Interviewer: The target is a nucleoside triphosphate pyrophosphatase from Alphaproteobacteria.

Target sequence: MNKPLILASASPTRRRLLAAAGIEFAQQAAGLNEKLIKQEFRSGGQGAADCALALADAKARAVAVRWPDALVIGADQILHCAGKWFDKPAEIEEVRTQLQSLRGLTHELVTAACVVEDRARVWHTLSSAQLSMRRFSDAFLDLYLMAEGPAVLGSVGAYRLEGRGIQLFDEIRGDYFAILGLPLLELAQFLRSRQVLGS

Starting minibinder: DKKSRDKAFFLLFILDIFYYALKDALEKYRDNGNDKDGEKFLEELKDEAQIFMVKLILYLDKNKKDDKDEDEDDDR

Backbone model:
Amino acid sequence: MNKPLILASASPTRRRLLAAAGIEFAQQAAGLNEKLIKQEFRSGGQGAADCALALADAKARAVAVRWPDALVIGADQILHCAGKWFDKPAEIEEVRTQLQSLRGLTHELVTAACVVEDRARVWHTLSSAQLSMRRFSDAFLDLYLMAEGPAVLGSVGAYRLEGRGIQLFDEIRGDYFAILGLPLLELAQFLRSRQVLGS
Amino acid sequence: DKKSRDKAFFLLFILDIFYYALKDALEKYRDNGNDKDGEKFLEELKDEAQIFMVKLILYLDKNKKDDKDEDEDDDR
């Protein structure tokens, strides 16, 4: 019995990750004001992991209303460092400011994914990665930003690990796919249990 | 408390429907070329519904975890 699989995300990176894994799915943006919601809950002292999961769930539910017979994948990612949460930068100057704030520190990237079926969360996973950014010079940062261009605006933390972003780091502990935005190993295991993927 | 958790699930179900109705209404309001004040009002309602929805999900997650922890922590 093959229920439709829907990714409740507008993220091009999450779409590419699923597609490259050979998973058939439809994509539908959830339309939530994520920045406003994260700001509200950060100021209330909510933990990043709990918030990321609740947002992933909320995104999946927003899509599931139109697709009651589908398995709907929700996902969210929160970067925090020294008690501060970081959102996607709006402009290149904000990229510089964020990278300067992360320089020489270890930040945590929390990635949540869940599946909603029949208006209920039937599966979830949380992934934590610790990324230690080296103390790059401002001159290096200028050349880096010039080379990367506006593509970094689409990423939490203002870096793309799959691109030149690896040059920013001394150490990375965590799952590569989860850092990119989707915990594929765990999701694939769930999809096998639902016979969406072959055993 | 199980009764409080059941009520929160019911509210979440209702809120899902309400949020979608707001989204639909906002799209139709914009398509009909209505005034900016009405559009802003509907957008603010949609945002508040989203915040409440996440609050309910956090509540449900916390109480599910607390129920499990309470069972394990009742031993003395």

Designer: Every structure and binding outcome here is a computer prediction, not a measurement.

Interviewer: If we make I57W in the binder's second helix, do we lose affinity?

Designer: Yes, predicted affinity falls. I57 rests against A54, D57 and A58 on a target helix, whereas the tryptophan mutant has no reliable placement. The large ring may not fit there. The starting design remains the parent, meaning the best design so far.

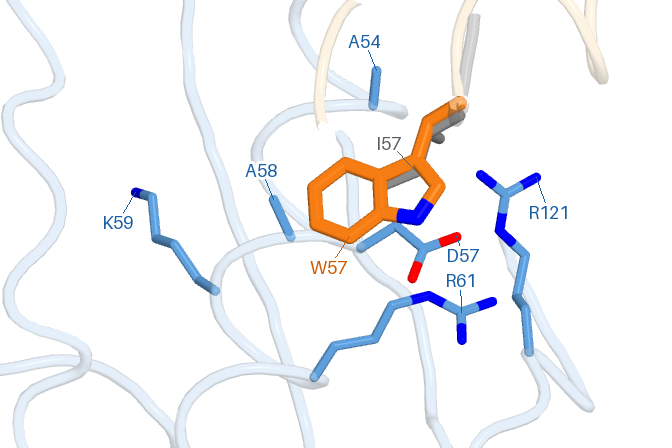
I57W laid onto the parent's pose, with the old side chain gray, the new one orange, and target residues including A54, D57 and A58 blue. Throughout, dashed lines are the polar contacts of just the one model drawn; the discussion ignores those that don't recur across predictions.

Interviewer: Would L12H, in the first helix, bind any differently from the parent?

Designer: No, essentially no differently in the prediction. L12 lies against target R61. The mutant's docking is uncertain, so I can't say whether histidine replaces that contact. Leucine stays.

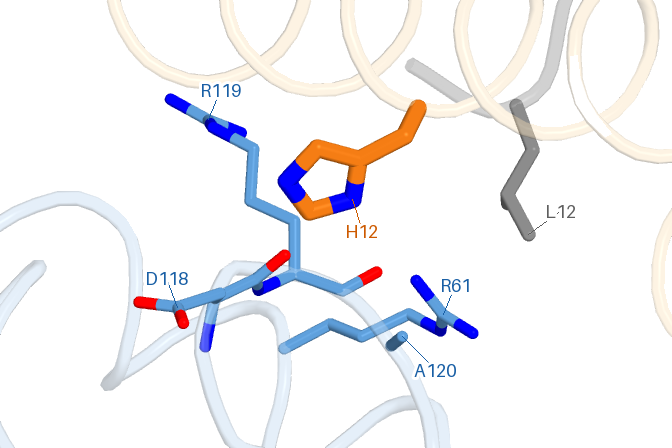
L12H overlaid on the parent's pose, near target R61 and R119.

Interviewer: Evaluate V54Y in the second helix: better binder, worse binder, or equivalent?

Designer: A worse binder, as modelled. V54 meets the target's hydrophobic I37 and F41, and with tyrosine no clear binding arrangement emerges. Its ring and hydroxyl may be hard to accommodate on that patch.

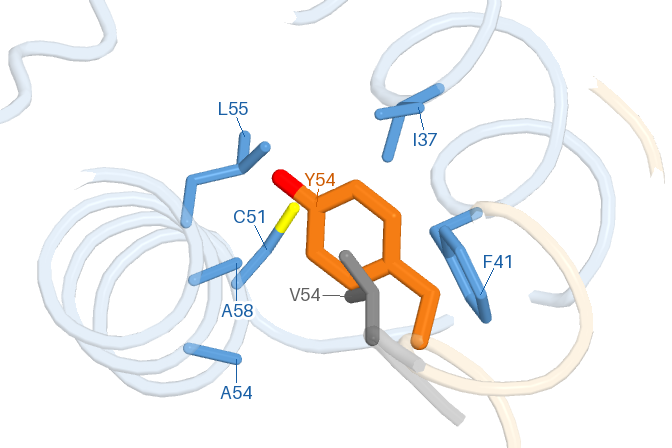
V54Y overlaid on the parent's pose, beside target I37, F41 and L55.

Interviewer: Say whether I57M raises binding.

Designer: It doesn't; it lowers predicted binding, and the mutant's contacts are unresolved. Methionine is hydrophobic too, but longer and more flexible, so the surface at target A54, D57 and A58 may prefer isoleucine's compact branch.

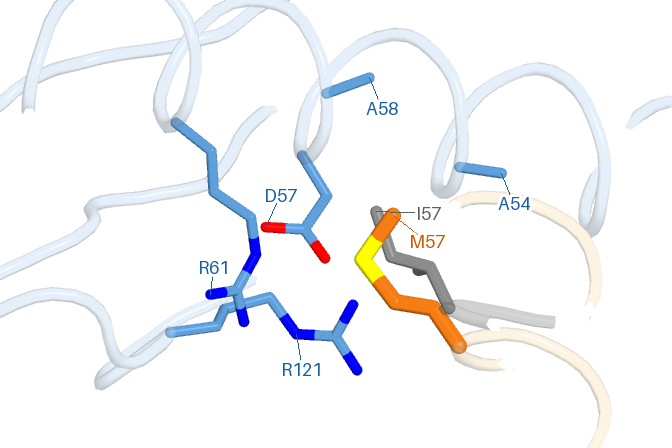
I57M with target A54, D57 and A58.

Interviewer: Do we lose affinity with V54F?

Designer: Yes, computed affinity falls. Valine's fit against target I37 and F41 gives way to an uncertain pose. Phenylalanine lacks tyrosine's hydroxyl, which points to bulk as their shared problem.

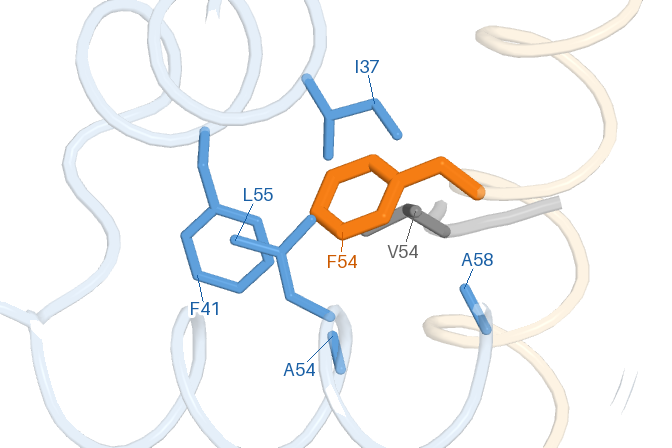
V54F with target I37, F41 and L55.

Interviewer: Would I57L bind any differently?

Designer: Yes, it is predicted to bind more weakly, with no dependable geometry. Leucine matches isoleucine in size but branches farther from the backbone. Shape therefore seems to matter against target A54, D57 and A58.

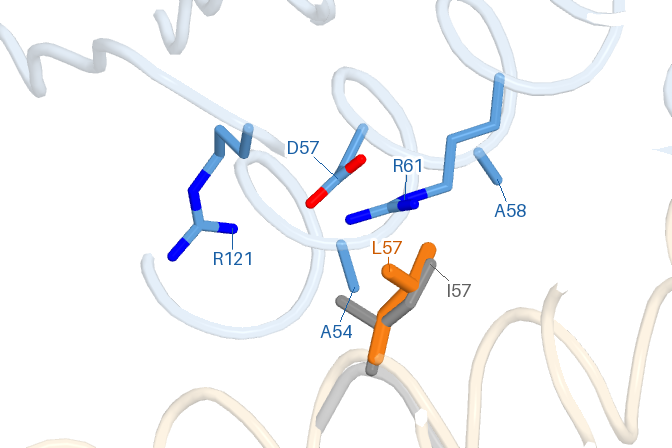
I57L with target A54, D57 and A58.

Interviewer: Is I17K, in the first helix, better, worse or equivalent?

Designer: Equivalent, by prediction. I17 only grazes target R119, and lysine finds no lasting partner. Binder D16 picks up a contact with target V65 without evident benefit, and the swap isn't kept.

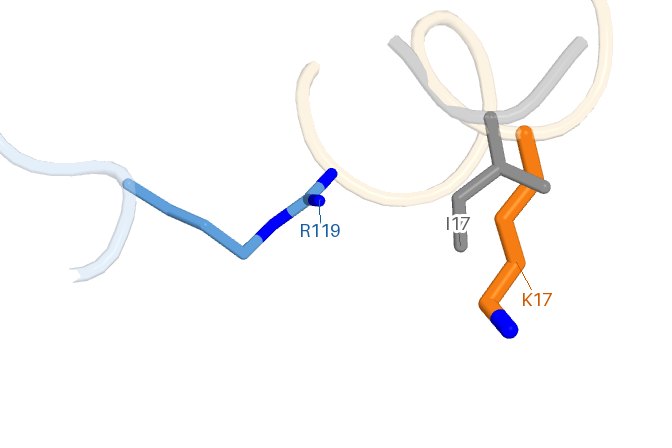
I17K with target R119.

Interviewer: Does V54I raise binding?

Designer: It doesn't; modelled binding drops. Isoleucine adds just one carbon, yet the mutant can't be placed with confidence. Together with the aromatic swaps, that suggests little spare room where valine meets target I37 and F41.

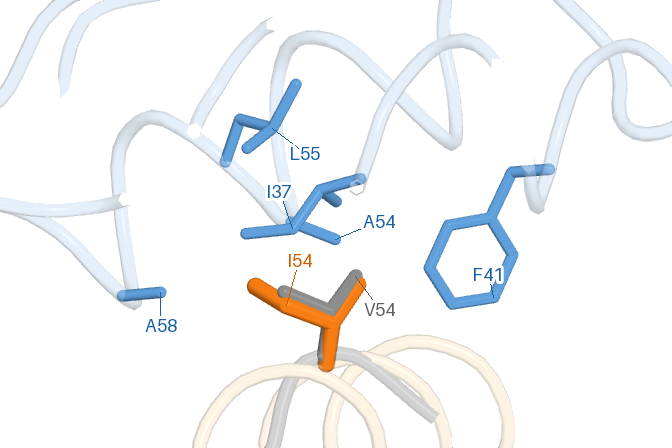
V54I with target I37, F41 and L55.

Interviewer: If we make I51H in the second helix, do we lose affinity?

Designer: Yes, affinity is expected to fall. I51 covers target L36 and F41, while histidine's position is unclear. A polar ring probably suits those oily side chains poorly.

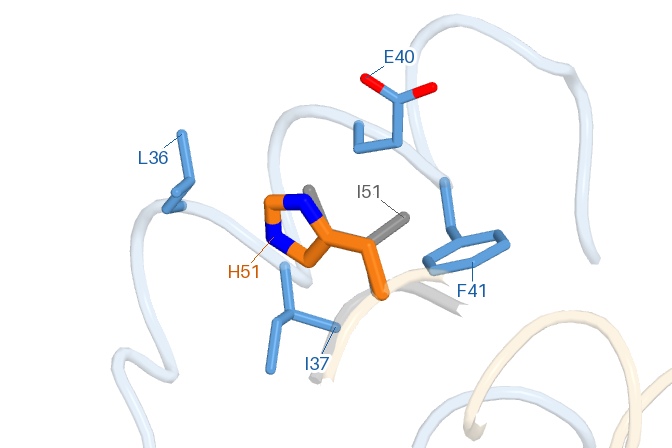
I51H overlaid on the parent's pose, beside target L36, E40 and F41.

Interviewer: Would I17V bind any differently from the parent?

Designer: Yes, more strongly in the prediction. Isoleucine's glancing touch on target R119 goes, and valine makes no consistent contact, so the contacts don't explain the gain. This mutant becomes the parent.

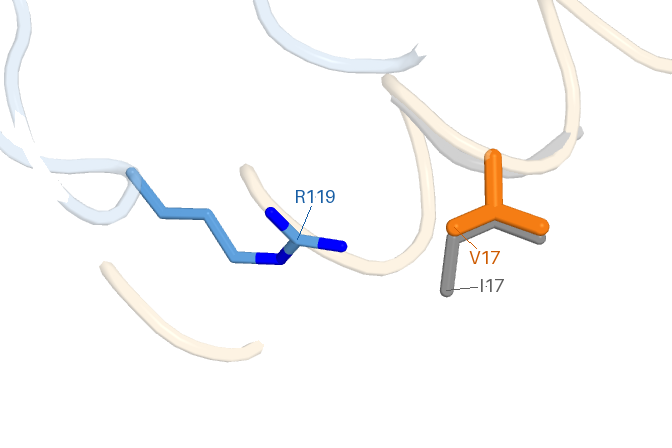
I17V with target R119.

Interviewer: Evaluate M53S in the second helix: better, worse or equivalent?

Designer: Equivalent, as computed. M53 leans on target A58, while serine has no regular partner. Binder D47 gains a hydrogen bond to target N33, and binder D16 loses the salt bridge it makes with target R61 in this parent. These changes may offset each other. Methionine stays.

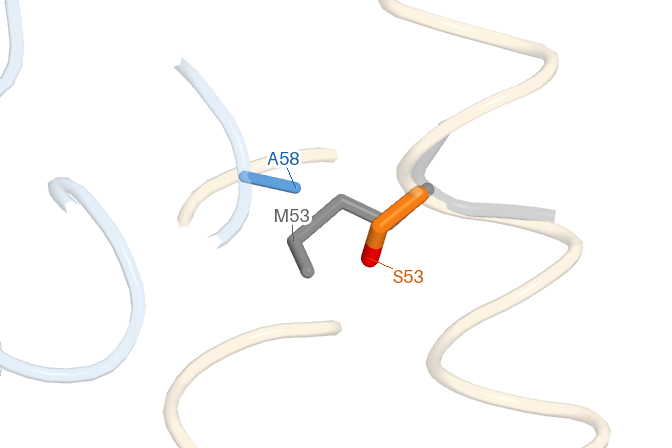
M53S with target A58.

Interviewer: Say whether I57L raises binding now that the parent carries V17.

Designer: It doesn't; it lowers predicted binding sharply. Again, a defined fit against target A54, D57 and A58 is replaced by an unreliable pose. The preference for isoleucine holds in both backgrounds.

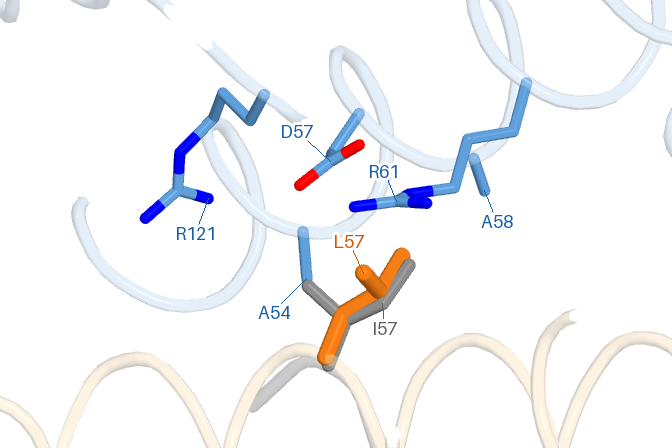
I57L shown beside target A54, D57, A58 and R61.

Interviewer: Does K62S, in the second helix, cost affinity?

Designer: No, predicted affinity is kept. K62 merely brushes target Q46, so there is probably little to lose when serine sits clear of the target. Binder D16's salt bridge to target R61 also disappears, without obvious cost. The parent is unchanged.

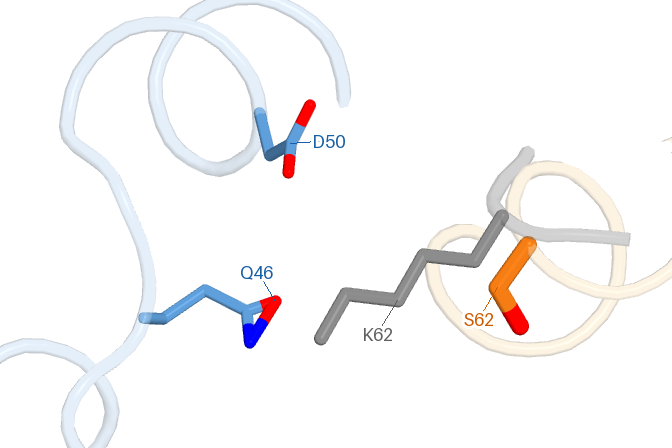
K62S with target Q46 and D50.

Interviewer: Would D16E, in the first helix, bind any differently?

Designer: Yes, more strongly, as modelled. D16 touches target R61 and V65 and forms a salt bridge with R61. Glutamate keeps the packing and bridge to R61 but leaves V65. Its extra carbon may let the same negative charge meet the arginine more comfortably. The parent is now D16E/I17V.

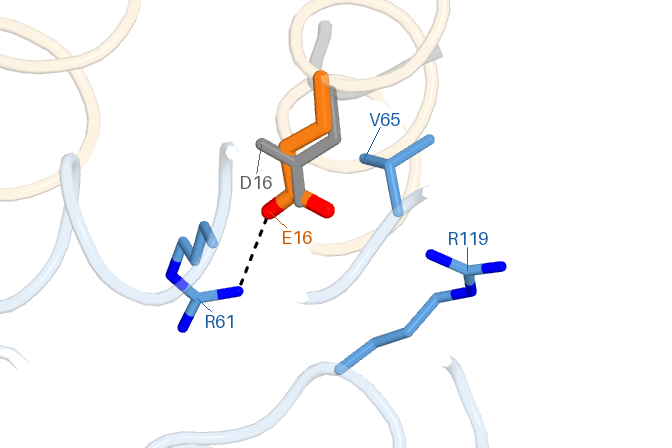
D16E with target R61, V65 and R119.

Interviewer: Is Q50G, in the second helix, a better binder, a worse one, or equivalent?

Designer: A far better binder, by prediction. Q50 lies against target L32 and I37 and hydrogen-bonds to the backbone of target N33. Glycine hardly reaches L32 and I37, and binder I51 loses its contact with target E40. However, binder Y19 now hydrogen-bonds to the backbone of target L32, and binder K23 settles against target A30 and G31.

Glycine usually destabilizes a helix, but removing the glutamine side chain may let this target loop meet the binder's first helix. Q50G joins the parent.

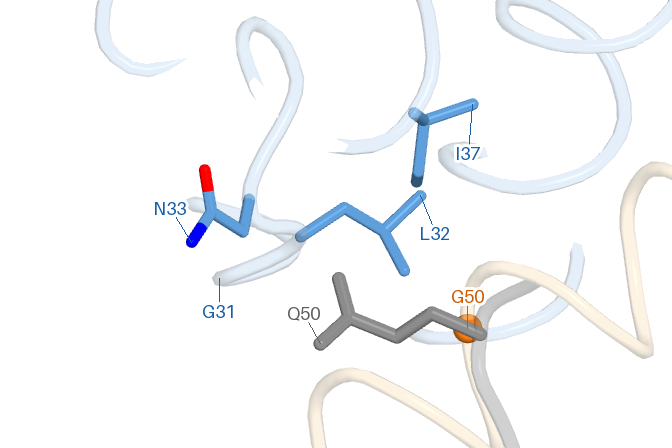
Q50G with target G31, L32, N33 and I37.

Interviewer: If we make I51V, do we lose affinity?

Designer: No, computed affinity holds. Valine keeps the contact with target L36 and trades target F41 for E40. Given the earlier loss with histidine, a branched hydrophobic side chain may matter more here than its exact size. The parent retains I51.

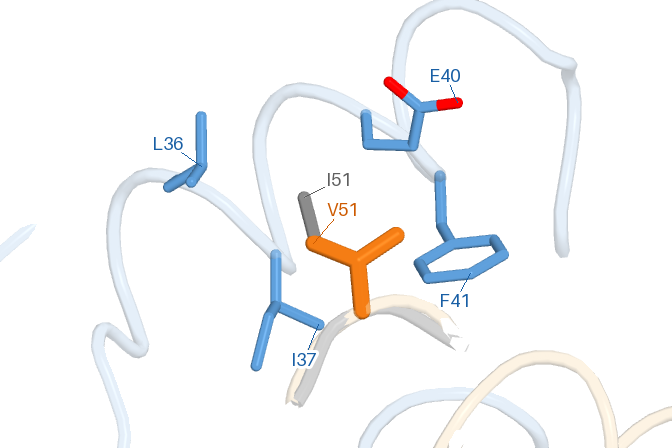
I51V with target L36, E40 and F41.

Interviewer: Say whether V54A raises binding.

Designer: It doesn't; predicted binding is flat. In this parent V54 touches target I37, F41 and L55, while alanine reaches only F41. Binder I51 and K55 lose contact with target F41, and binder L58 leaves target A54. In exchange, binder I51 meets target E40 and binder K62 forms a salt bridge with target D50, which may compensate.

Shrinking this position seems easier than enlarging it, although the larger residues appear only in the starting design. Valine stays.

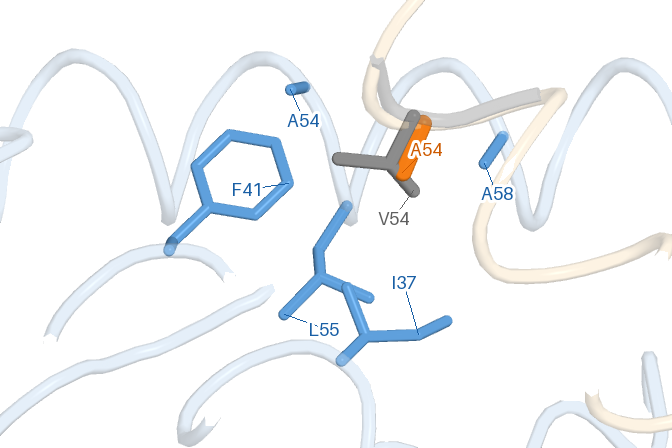
V54A with target I37, F41 and L55.

Interviewer: Which design comes out best overall?

Designer: D16E/I17V/Q50G, which has a confidently modelled interface and is predicted to bind far better than the start.

Its sequence: DKKSRDKAFFLLFILEVFYYALKDALEKYRDNGNDKDGEKFLEELKDEAGIFMVKLILYLDKNKKDDKDEDEDDDR

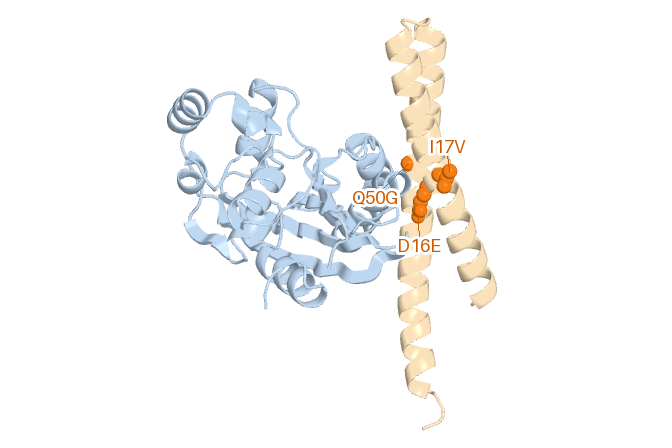
The whole final complex, with the target pale blue, the binder pale orange and the D16E/I17V/Q50G swaps as orange spheres.

Interviewer: What does this target want from a binder?

Designer: The predictions favor a closely fitted hydrophobic face on the binder's second helix. I51 and V54 cover the target patch of L36, I37, F41 and L55. Binder I57 sits on target A54, D57 and A58, and binder L58 spans target F41, Q46, D50 and A54. Position 57 favors isoleucine, 54 accepts valine or alanine, and 51 accepts isoleucine or valine.

Beside that face, they favor glycine at binder position 50, with binder Y19 and K23 engaging the target loop from A30 to L32. On the first helix they favor valine at 17, for unclear reasons, and glutamate at 16, which pairs with target R61 and R119 in the final model. Binder K55, D61 and K65 also meet opposite charges at target E40, R121 and D50, respectively, though no swap tests them.

The predictions argue against enlarging binder V54, putting polar histidine at 51, or replacing I57 with a bulkier or differently shaped hydrophobic residue, even one as similar as leucine.